Engineer: The target is a DUF3037 domain-containing protein, with this sequence: MSDKFLYEYAVLRIVPRVEREEFINAGVVLYCPSRGFLSCCIELDPQRLRALCAETDPAEVQAYLDAFRQICVGNRQCGSPIAALPAASRFRWLTATRSTVLQTSRVHPGFCTDPGETLRMLFEQQVK

The starting design is an 82-residue minibinder: GNLKKLLKMFFFRRLAQFKEVFERFNGDKDLIDARFKYLEEEKKEIIDLIEEDSDDDDDDEEMIKEIKKAFKKAKKYIKKNR

Where do they meet?

Analyst: Binder helix 1 runs along a helical stretch of the target, including S89, R92 and W93, and reaches target R106 to P109. Binder helix 2 covers the target's strand residues L6, E8 and F111, as well as its P33, P86 and A88. All structures and effects here come from prediction, and none has been confirmed by experiment.

Engineer: The first step changes the binder by R14F/D30E. What happens?

Analyst: The pair is favored by the calculation and becomes the baseline. Binder R14 hydrogen-bonds to target S89 but also lies against target R92, another positive charge. F14 gives up the bond and rests a neutral ring on that arginine. Binder E30, longer than aspartate, forms a salt bridge with target K4 and sits more fully on F111. This step cannot divide the credit.

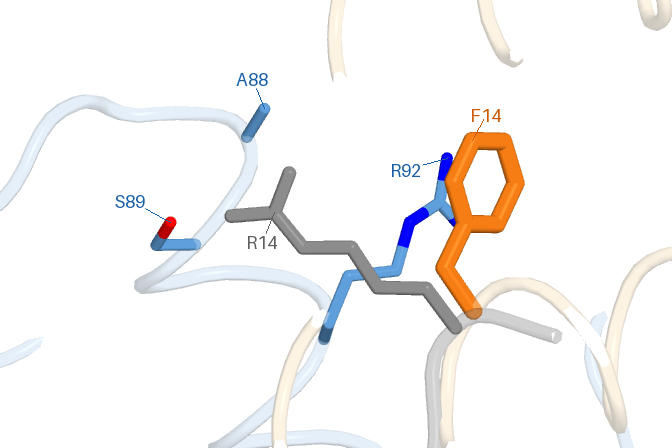
R14F beside target A88, S89 and R92, with the old side chain gray, the new one orange and target residues blue. The close-ups each come from a single predicted structure, whose polar contacts are dashed; some don't hold up in repeat predictions, and the text doesn't count them.

Engineer: What about F10L?

Analyst: It is predicted to improve binding, so it is carried forward. The phenylalanine touches target I82, L85, S89 and W93. Leucine leaves the first two, keeps the others and adds R92. A smaller, flexible hydrophobic group may fit better between target R92 and W93.

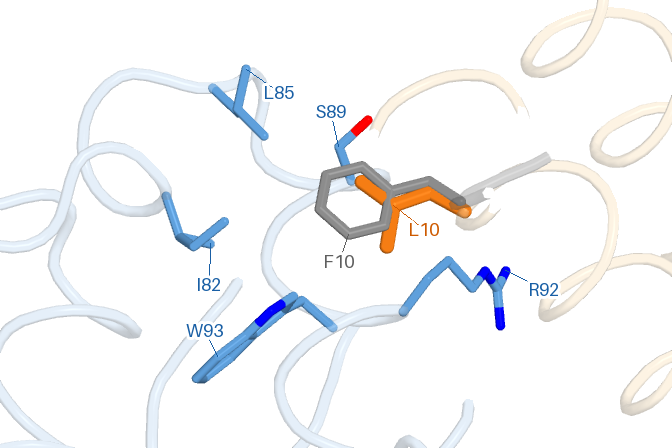
F10L among target I82, L85, S89, R92 and W93.

Engineer: And R35Y?

Analyst: The calculation strongly disfavors it. Binder R35 lies on target L6 and P109 and pairs with E8, despite the nearby positive charge of target R92. With tyrosine there is no reliable placement of the binder, so lost charge cannot be distinguished from poor fit among these neighbors.

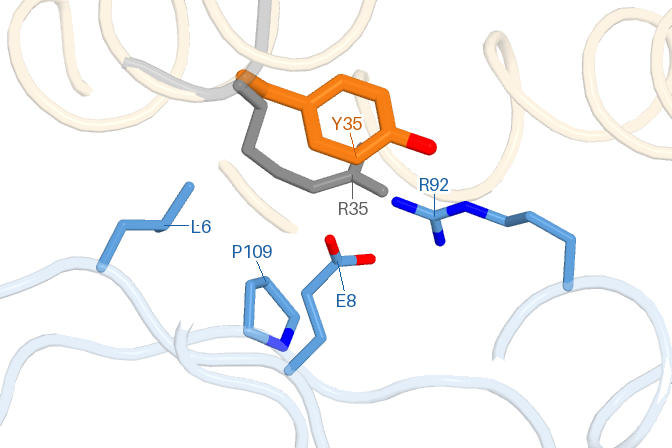
R35Y overlaid on the earlier pose, near target L6, E8, R92 and P109.

Engineer: How does L3K/V21L fare?

Analyst: It is predicted to impair binding and is dropped. Binder position 3 only grazes target L85 either way. L21 keeps valine's contact with target P109 and adds V107, while binder R35 shifts from target P109 toward E8. The larger residue may disturb its neighbors, though the lysine could also be responsible.

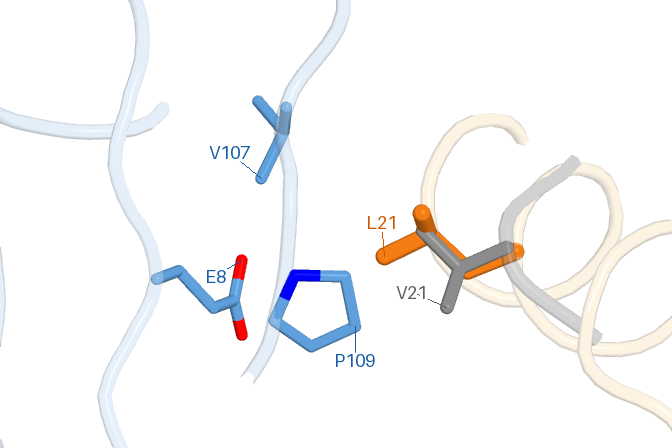
V21L with target E8, V107 and P109.

Engineer: Suppose E30D restores the original aspartate.

Analyst: The calculation is essentially indifferent, and E30 stays. The shorter side chain loses the salt bridge to target K4 and only brushes F111. Those contacts seem to be worth little, which suggests that F14 supplied most of the first step's gain.

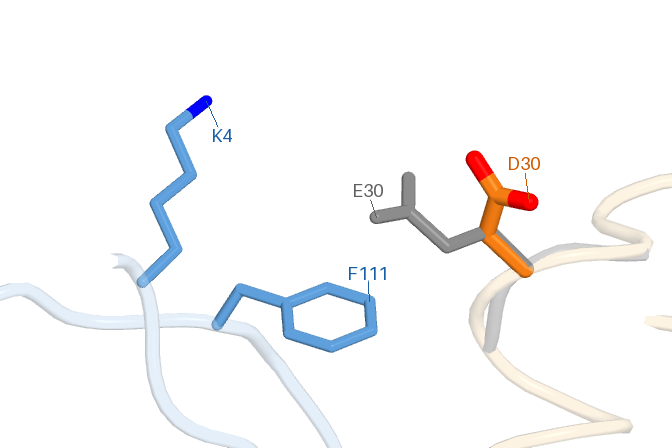
E30D near target K4 and F111.

Engineer: What does R35E do?

Analyst: It is heavily disfavored, and no dependable complex emerges. The binder arginine that pairs with target E8 becomes an acid, which would plausibly repel E8 instead.

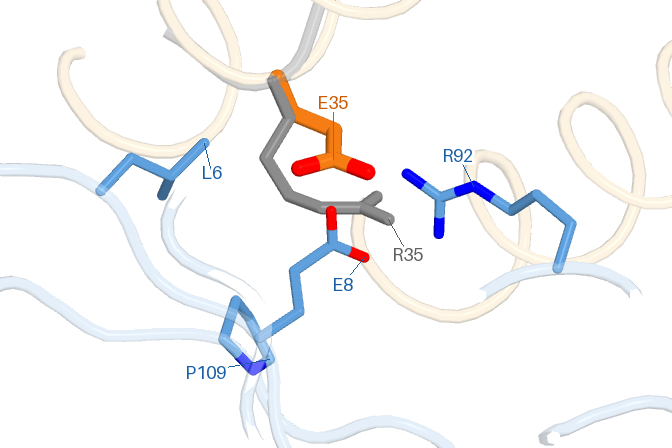
R35E placed on the earlier pose, with target L6, E8, R92 and P109.

Engineer: And L6M in the binder?

Analyst: Predicted binding is about unchanged, so the baseline keeps leucine. Both side chains rest on target I82, and either flexible hydrophobic group appears to serve.

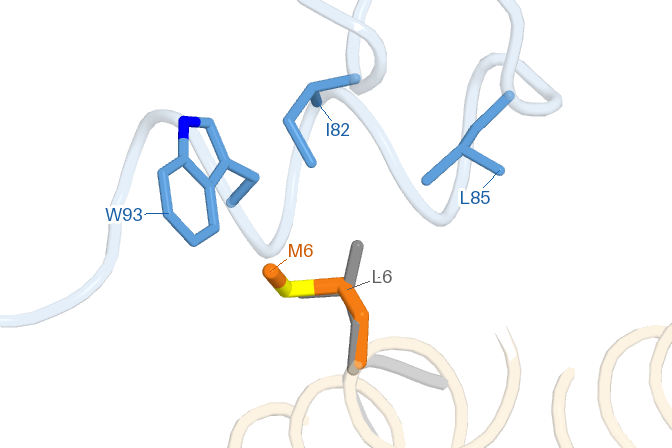
L6M beside target I82, L85 and W93.

Engineer: Next is R24Y/E30W.

Analyst: That is predicted to impair binding severely. Binder R24 lies along target R106, despite their like charges, and hydrogen-bonds to H108 and the V107 backbone. Binder E30 contacts target K4 and F111. With aromatic rings at both positions, the model finds no convincing arrangement, and neither mutation can be blamed separately.

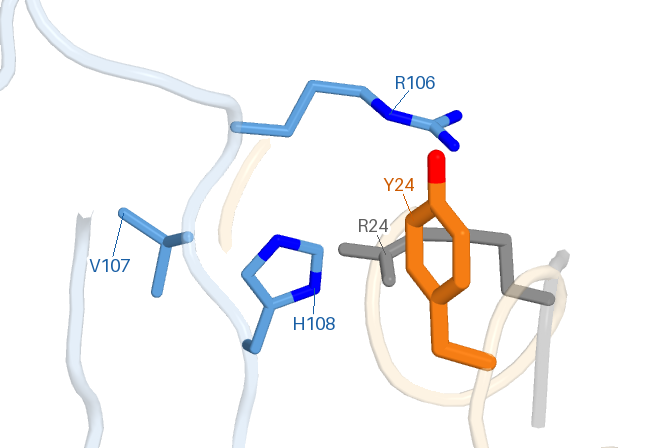
R24Y superimposed on the earlier pose, by target R106, V107 and H108.

Engineer: What about F14I/E30I?

Analyst: The calculation disfavors it sharply, again without a trustworthy pose. Isoleucine replaces the binder's flat ring on target R92 and its acid beside target K4. Losing that salt bridge was tolerated earlier, so the ring may matter more, but two β-branched residues could also weaken the binder's helices.

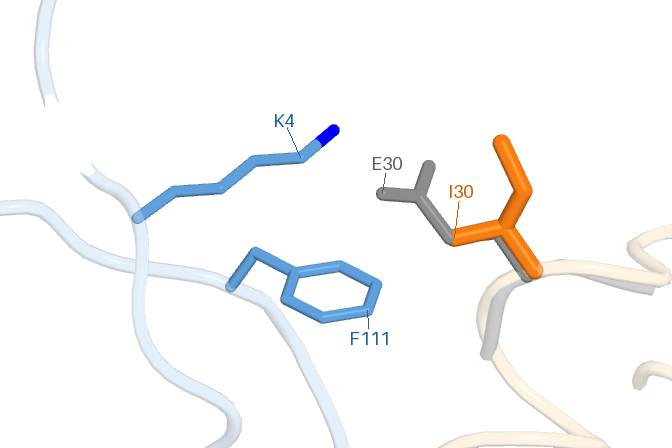
E30I laid onto the earlier pose, near target K4 and F111.

Engineer: How does F25A/L49Q compare?

Analyst: It is disfavored relative to the baseline. Binder F25 covers target P109, whereas alanine makes no lasting contact. Q49 still touches target P86, as leucine does, but is more polar. Either change could reduce the nonpolar cover over a proline.

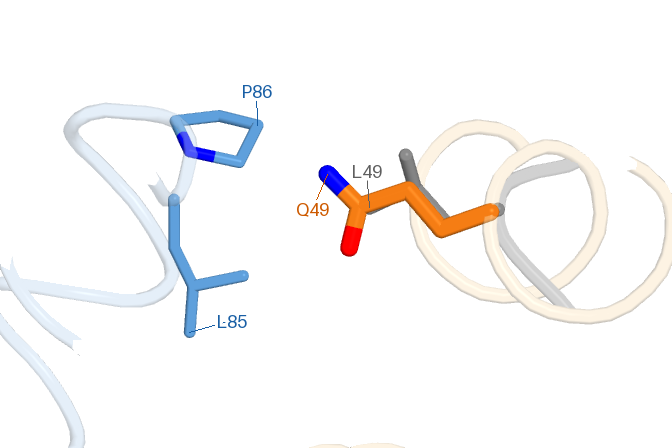
L49Q next to target L85 and P86.

Engineer: And L31H/Y38W?

Analyst: The prediction hardly moves, and neither is adopted. Binder H31 keeps leucine's contacts with target P109 and F111. Binder W38 retains tyrosine's contacts with target L6 and P33 and spreads onto Y7, E8 and Y31. The broader footprint brings no net benefit in this pair.

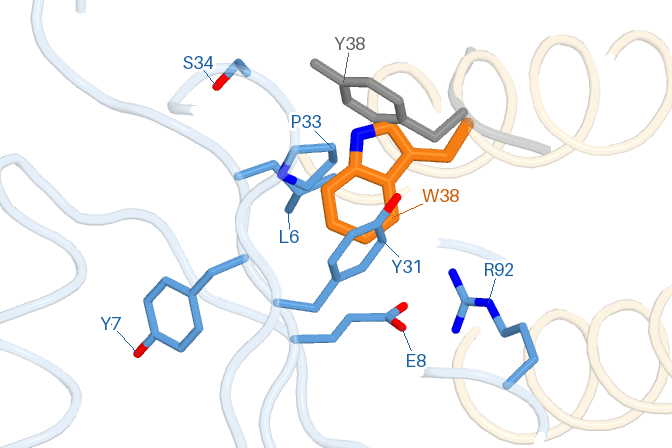
Y38W with target L6, Y7, E8, Y31 and P33.

Engineer: What comes of L31A/E45N?

Analyst: Binding is predicted to be greatly impaired. Binder A31 still touches target F111 but loses P109, and N45 gives up glutamate's steady contact with target P86. Other contacts go too: binder L10 with target S89, binder E30 with target K4, and binder A34 with target F111. Shortening side chains at both ends of helix 2's contact surface may loosen the whole fit.

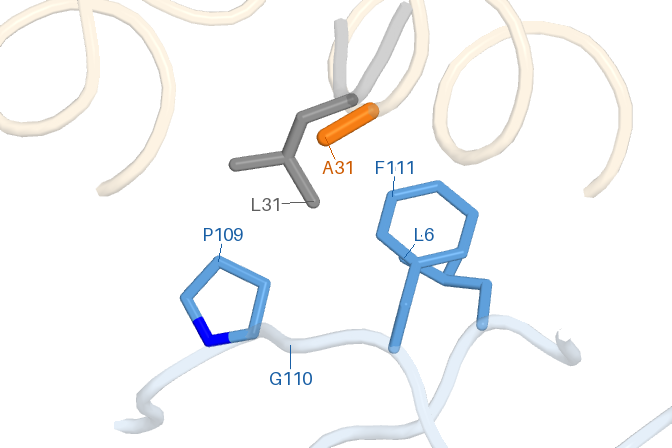
L31A by target L6, P109, G110 and F111.

Engineer: And V21W/Y38L?

Analyst: It is strongly disfavored by the calculation. Binder W21 touches only target P109, as valine does, while binder R35 loses that proline. Binder L38 keeps target P33 but leaves L6. As with V21L, extra bulk may displace the arginine, although position 21 has not changed alone in either step.

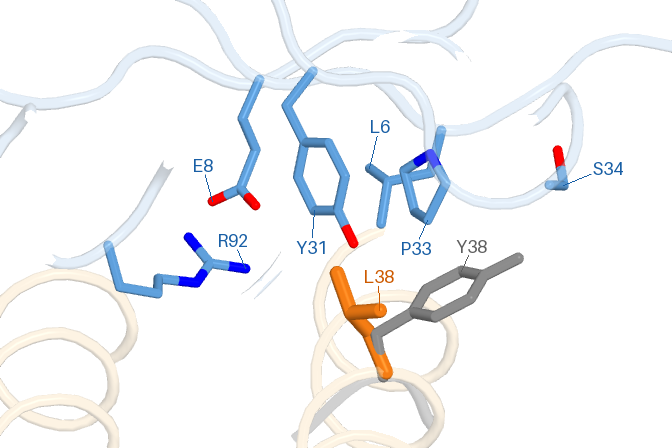
Y38L near target L6, Y31 and P33.

Engineer: Consider L6I/L10W.

Analyst: The predicted impairment is large. Binder I6 still meets target I82, but W10 loses S89 and merely skims target R92 and W93. Binder L7 picks up target L85, evidently without compensating. Tryptophan is probably too big for leucine's place, though the isoleucine may contribute.

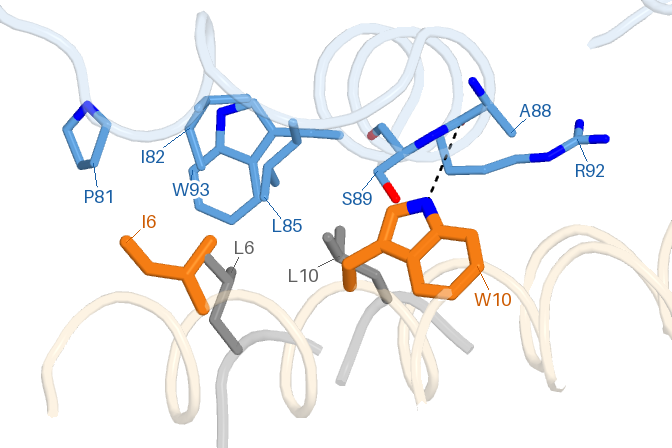
L10W and L6I with target I82, L85, S89, R92 and W93.

Engineer: What does E42K do?

Analyst: The calculation heavily disfavors it and cannot settle on a complex. Binder E42 sits on target A88 and forms a salt bridge with R92. Lysine would put a positive charge against that arginine, a likely cause of the loss.

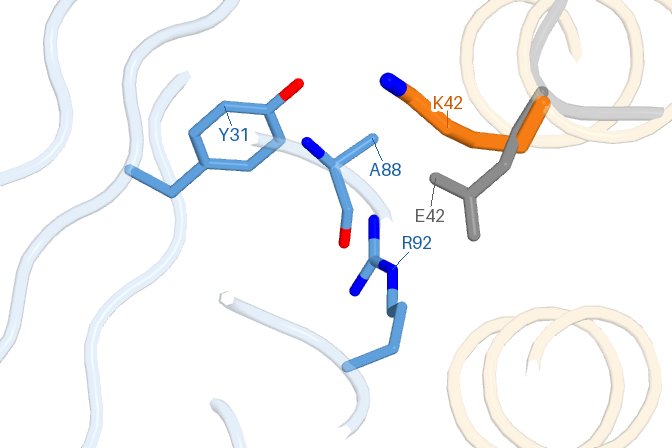
E42K overlaid on the earlier pose, beside target Y31, A88 and R92.

Engineer: And Q17F?

Analyst: It is predicted to impair binding. Binder Q17 hydrogen-bonds to target R92 and T95, which a phenyl ring cannot do. F17 lies instead against target E8, V107 and P109. Binder R35 trades target P109 for closer contact with E8, and binder Y38 gains target S34. The new packing apparently fails to replace the polar bonds.

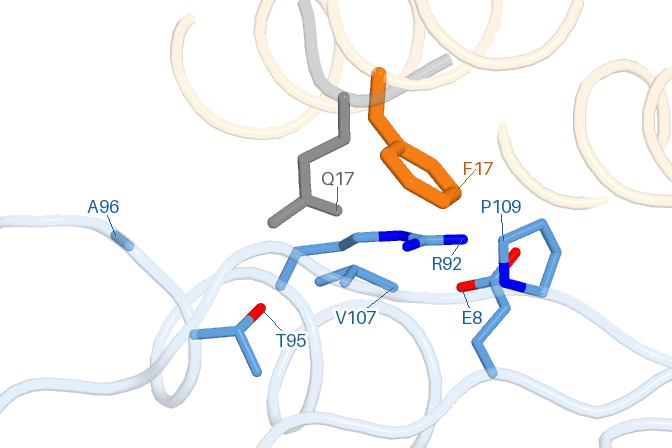
Q17F among target E8, R92, T95, V107 and P109.

Engineer: How about L10Y/R24D?

Analyst: It is disfavored by a wide margin. Binder Y10 keeps target W93 and reaches A96 but leaves S89 and R92. Binder D24 gains a salt bridge with target R106 while losing arginine's hydrogen bonds to H108 and the V107 backbone. Matching the charge does not offset the combined losses.

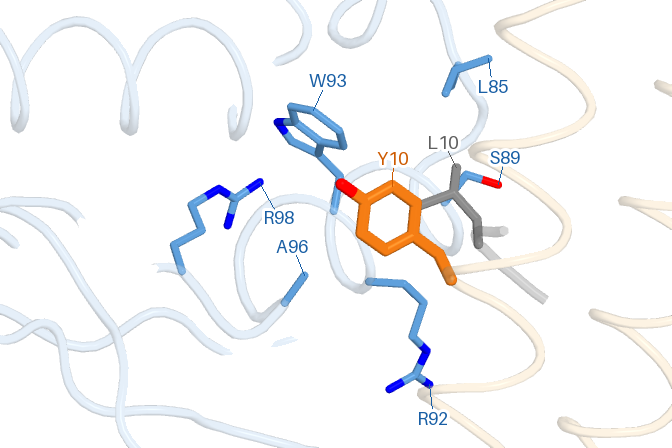
L10Y with target S89, R92, W93 and A96.

Engineer: And Y38H/L49M?

Analyst: The calculation rates it about level with the baseline, which stands. Binder H38 keeps target P33 and releases L6, while M49 takes over leucine's contact with target P86. Position 38 therefore seems not to need target L6.

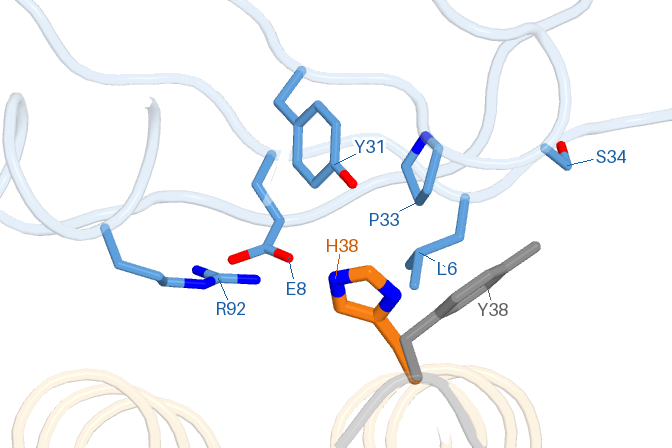
Y38H near target L6, Y31 and P33.

Engineer: What happens with R35Y/Y38Q?

Analyst: The combination is predicted to improve binding and becomes the baseline. Binder Y35 lies on target L6 and E8, replacing the salt bridge to E8 with a hydrogen bond. It gives up target P109 but removes a positive charge near target R92. Binder Q38 keeps only target P33. Elsewhere, binder L6 leaves target I82, and binder E42 comes near the like-charged target E8.

Since R35Y alone is strongly disfavored, its effect depends on position 38, one helical turn away. Two tyrosines may compete for room over target L6, a conflict that glutamine would relieve. There is no result for Y38Q alone.

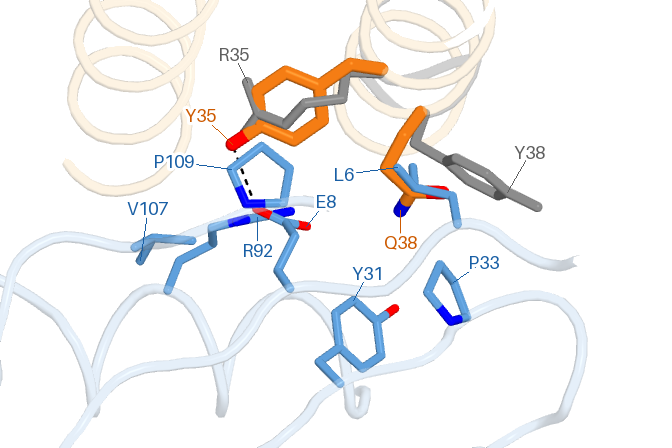
R35Y and Y38Q with target L6, E8, P33, R92 and P109.

Engineer: Which design is best overall?

Analyst: That one, carrying F10L/R14F/D30E/R35Y/Y38Q. The calculation strongly favors it over the start and is confident about its interface. Its sequence is: GNLKKLLKMLFFRFLAQFKEVFERFNGDKELIDAYFKQLEEEKKEIIDLIEEDSDDDDDDEEMIKEIKKAFKKAKKYIKKNR

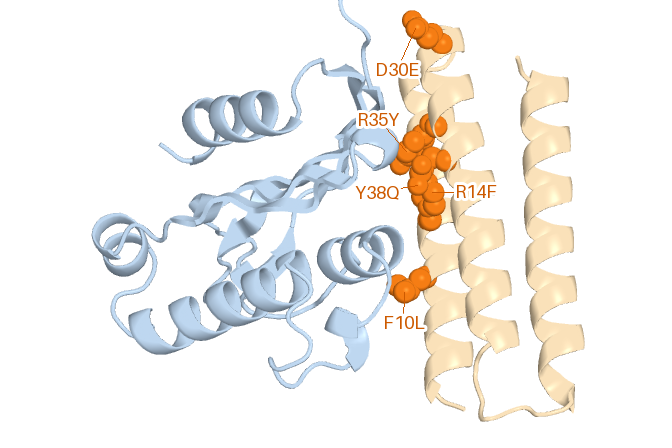
The final complex, with the target pale blue, the binder pale orange and side chains that differ from the start as orange spheres.

Engineer: So what does this target want from a binder?

Analyst: The predictions favor surrounding target R92 with complementary binder side chains: leucine at 10, which also meets target W93, an aromatic ring at 14, a hydrogen-bonding glutamine at 17 and an acid at 42. Near target E8 and L6, they favor binder Y35 together with Q38, ahead of R35 with Y38.

Paired mutations suggest, less firmly, keeping binder V21, F25 and a residue larger than alanine at 31 around target P109, binder R24 for the target V107 backbone, and binder E45 and a hydrophobic residue at 49 on target P86. Conservative changes at binder 6 and 30, to methionine and aspartate, make little difference.

The calculation argues against lysine at binder 42, glutamate at 35, phenylalanine at 17, tyrosines at both 35 and 38, and probably large rings at 10 or extra bulk at 21. Neighboring positions are best judged together, because a mutation disfavored alone can be favored with the right partner.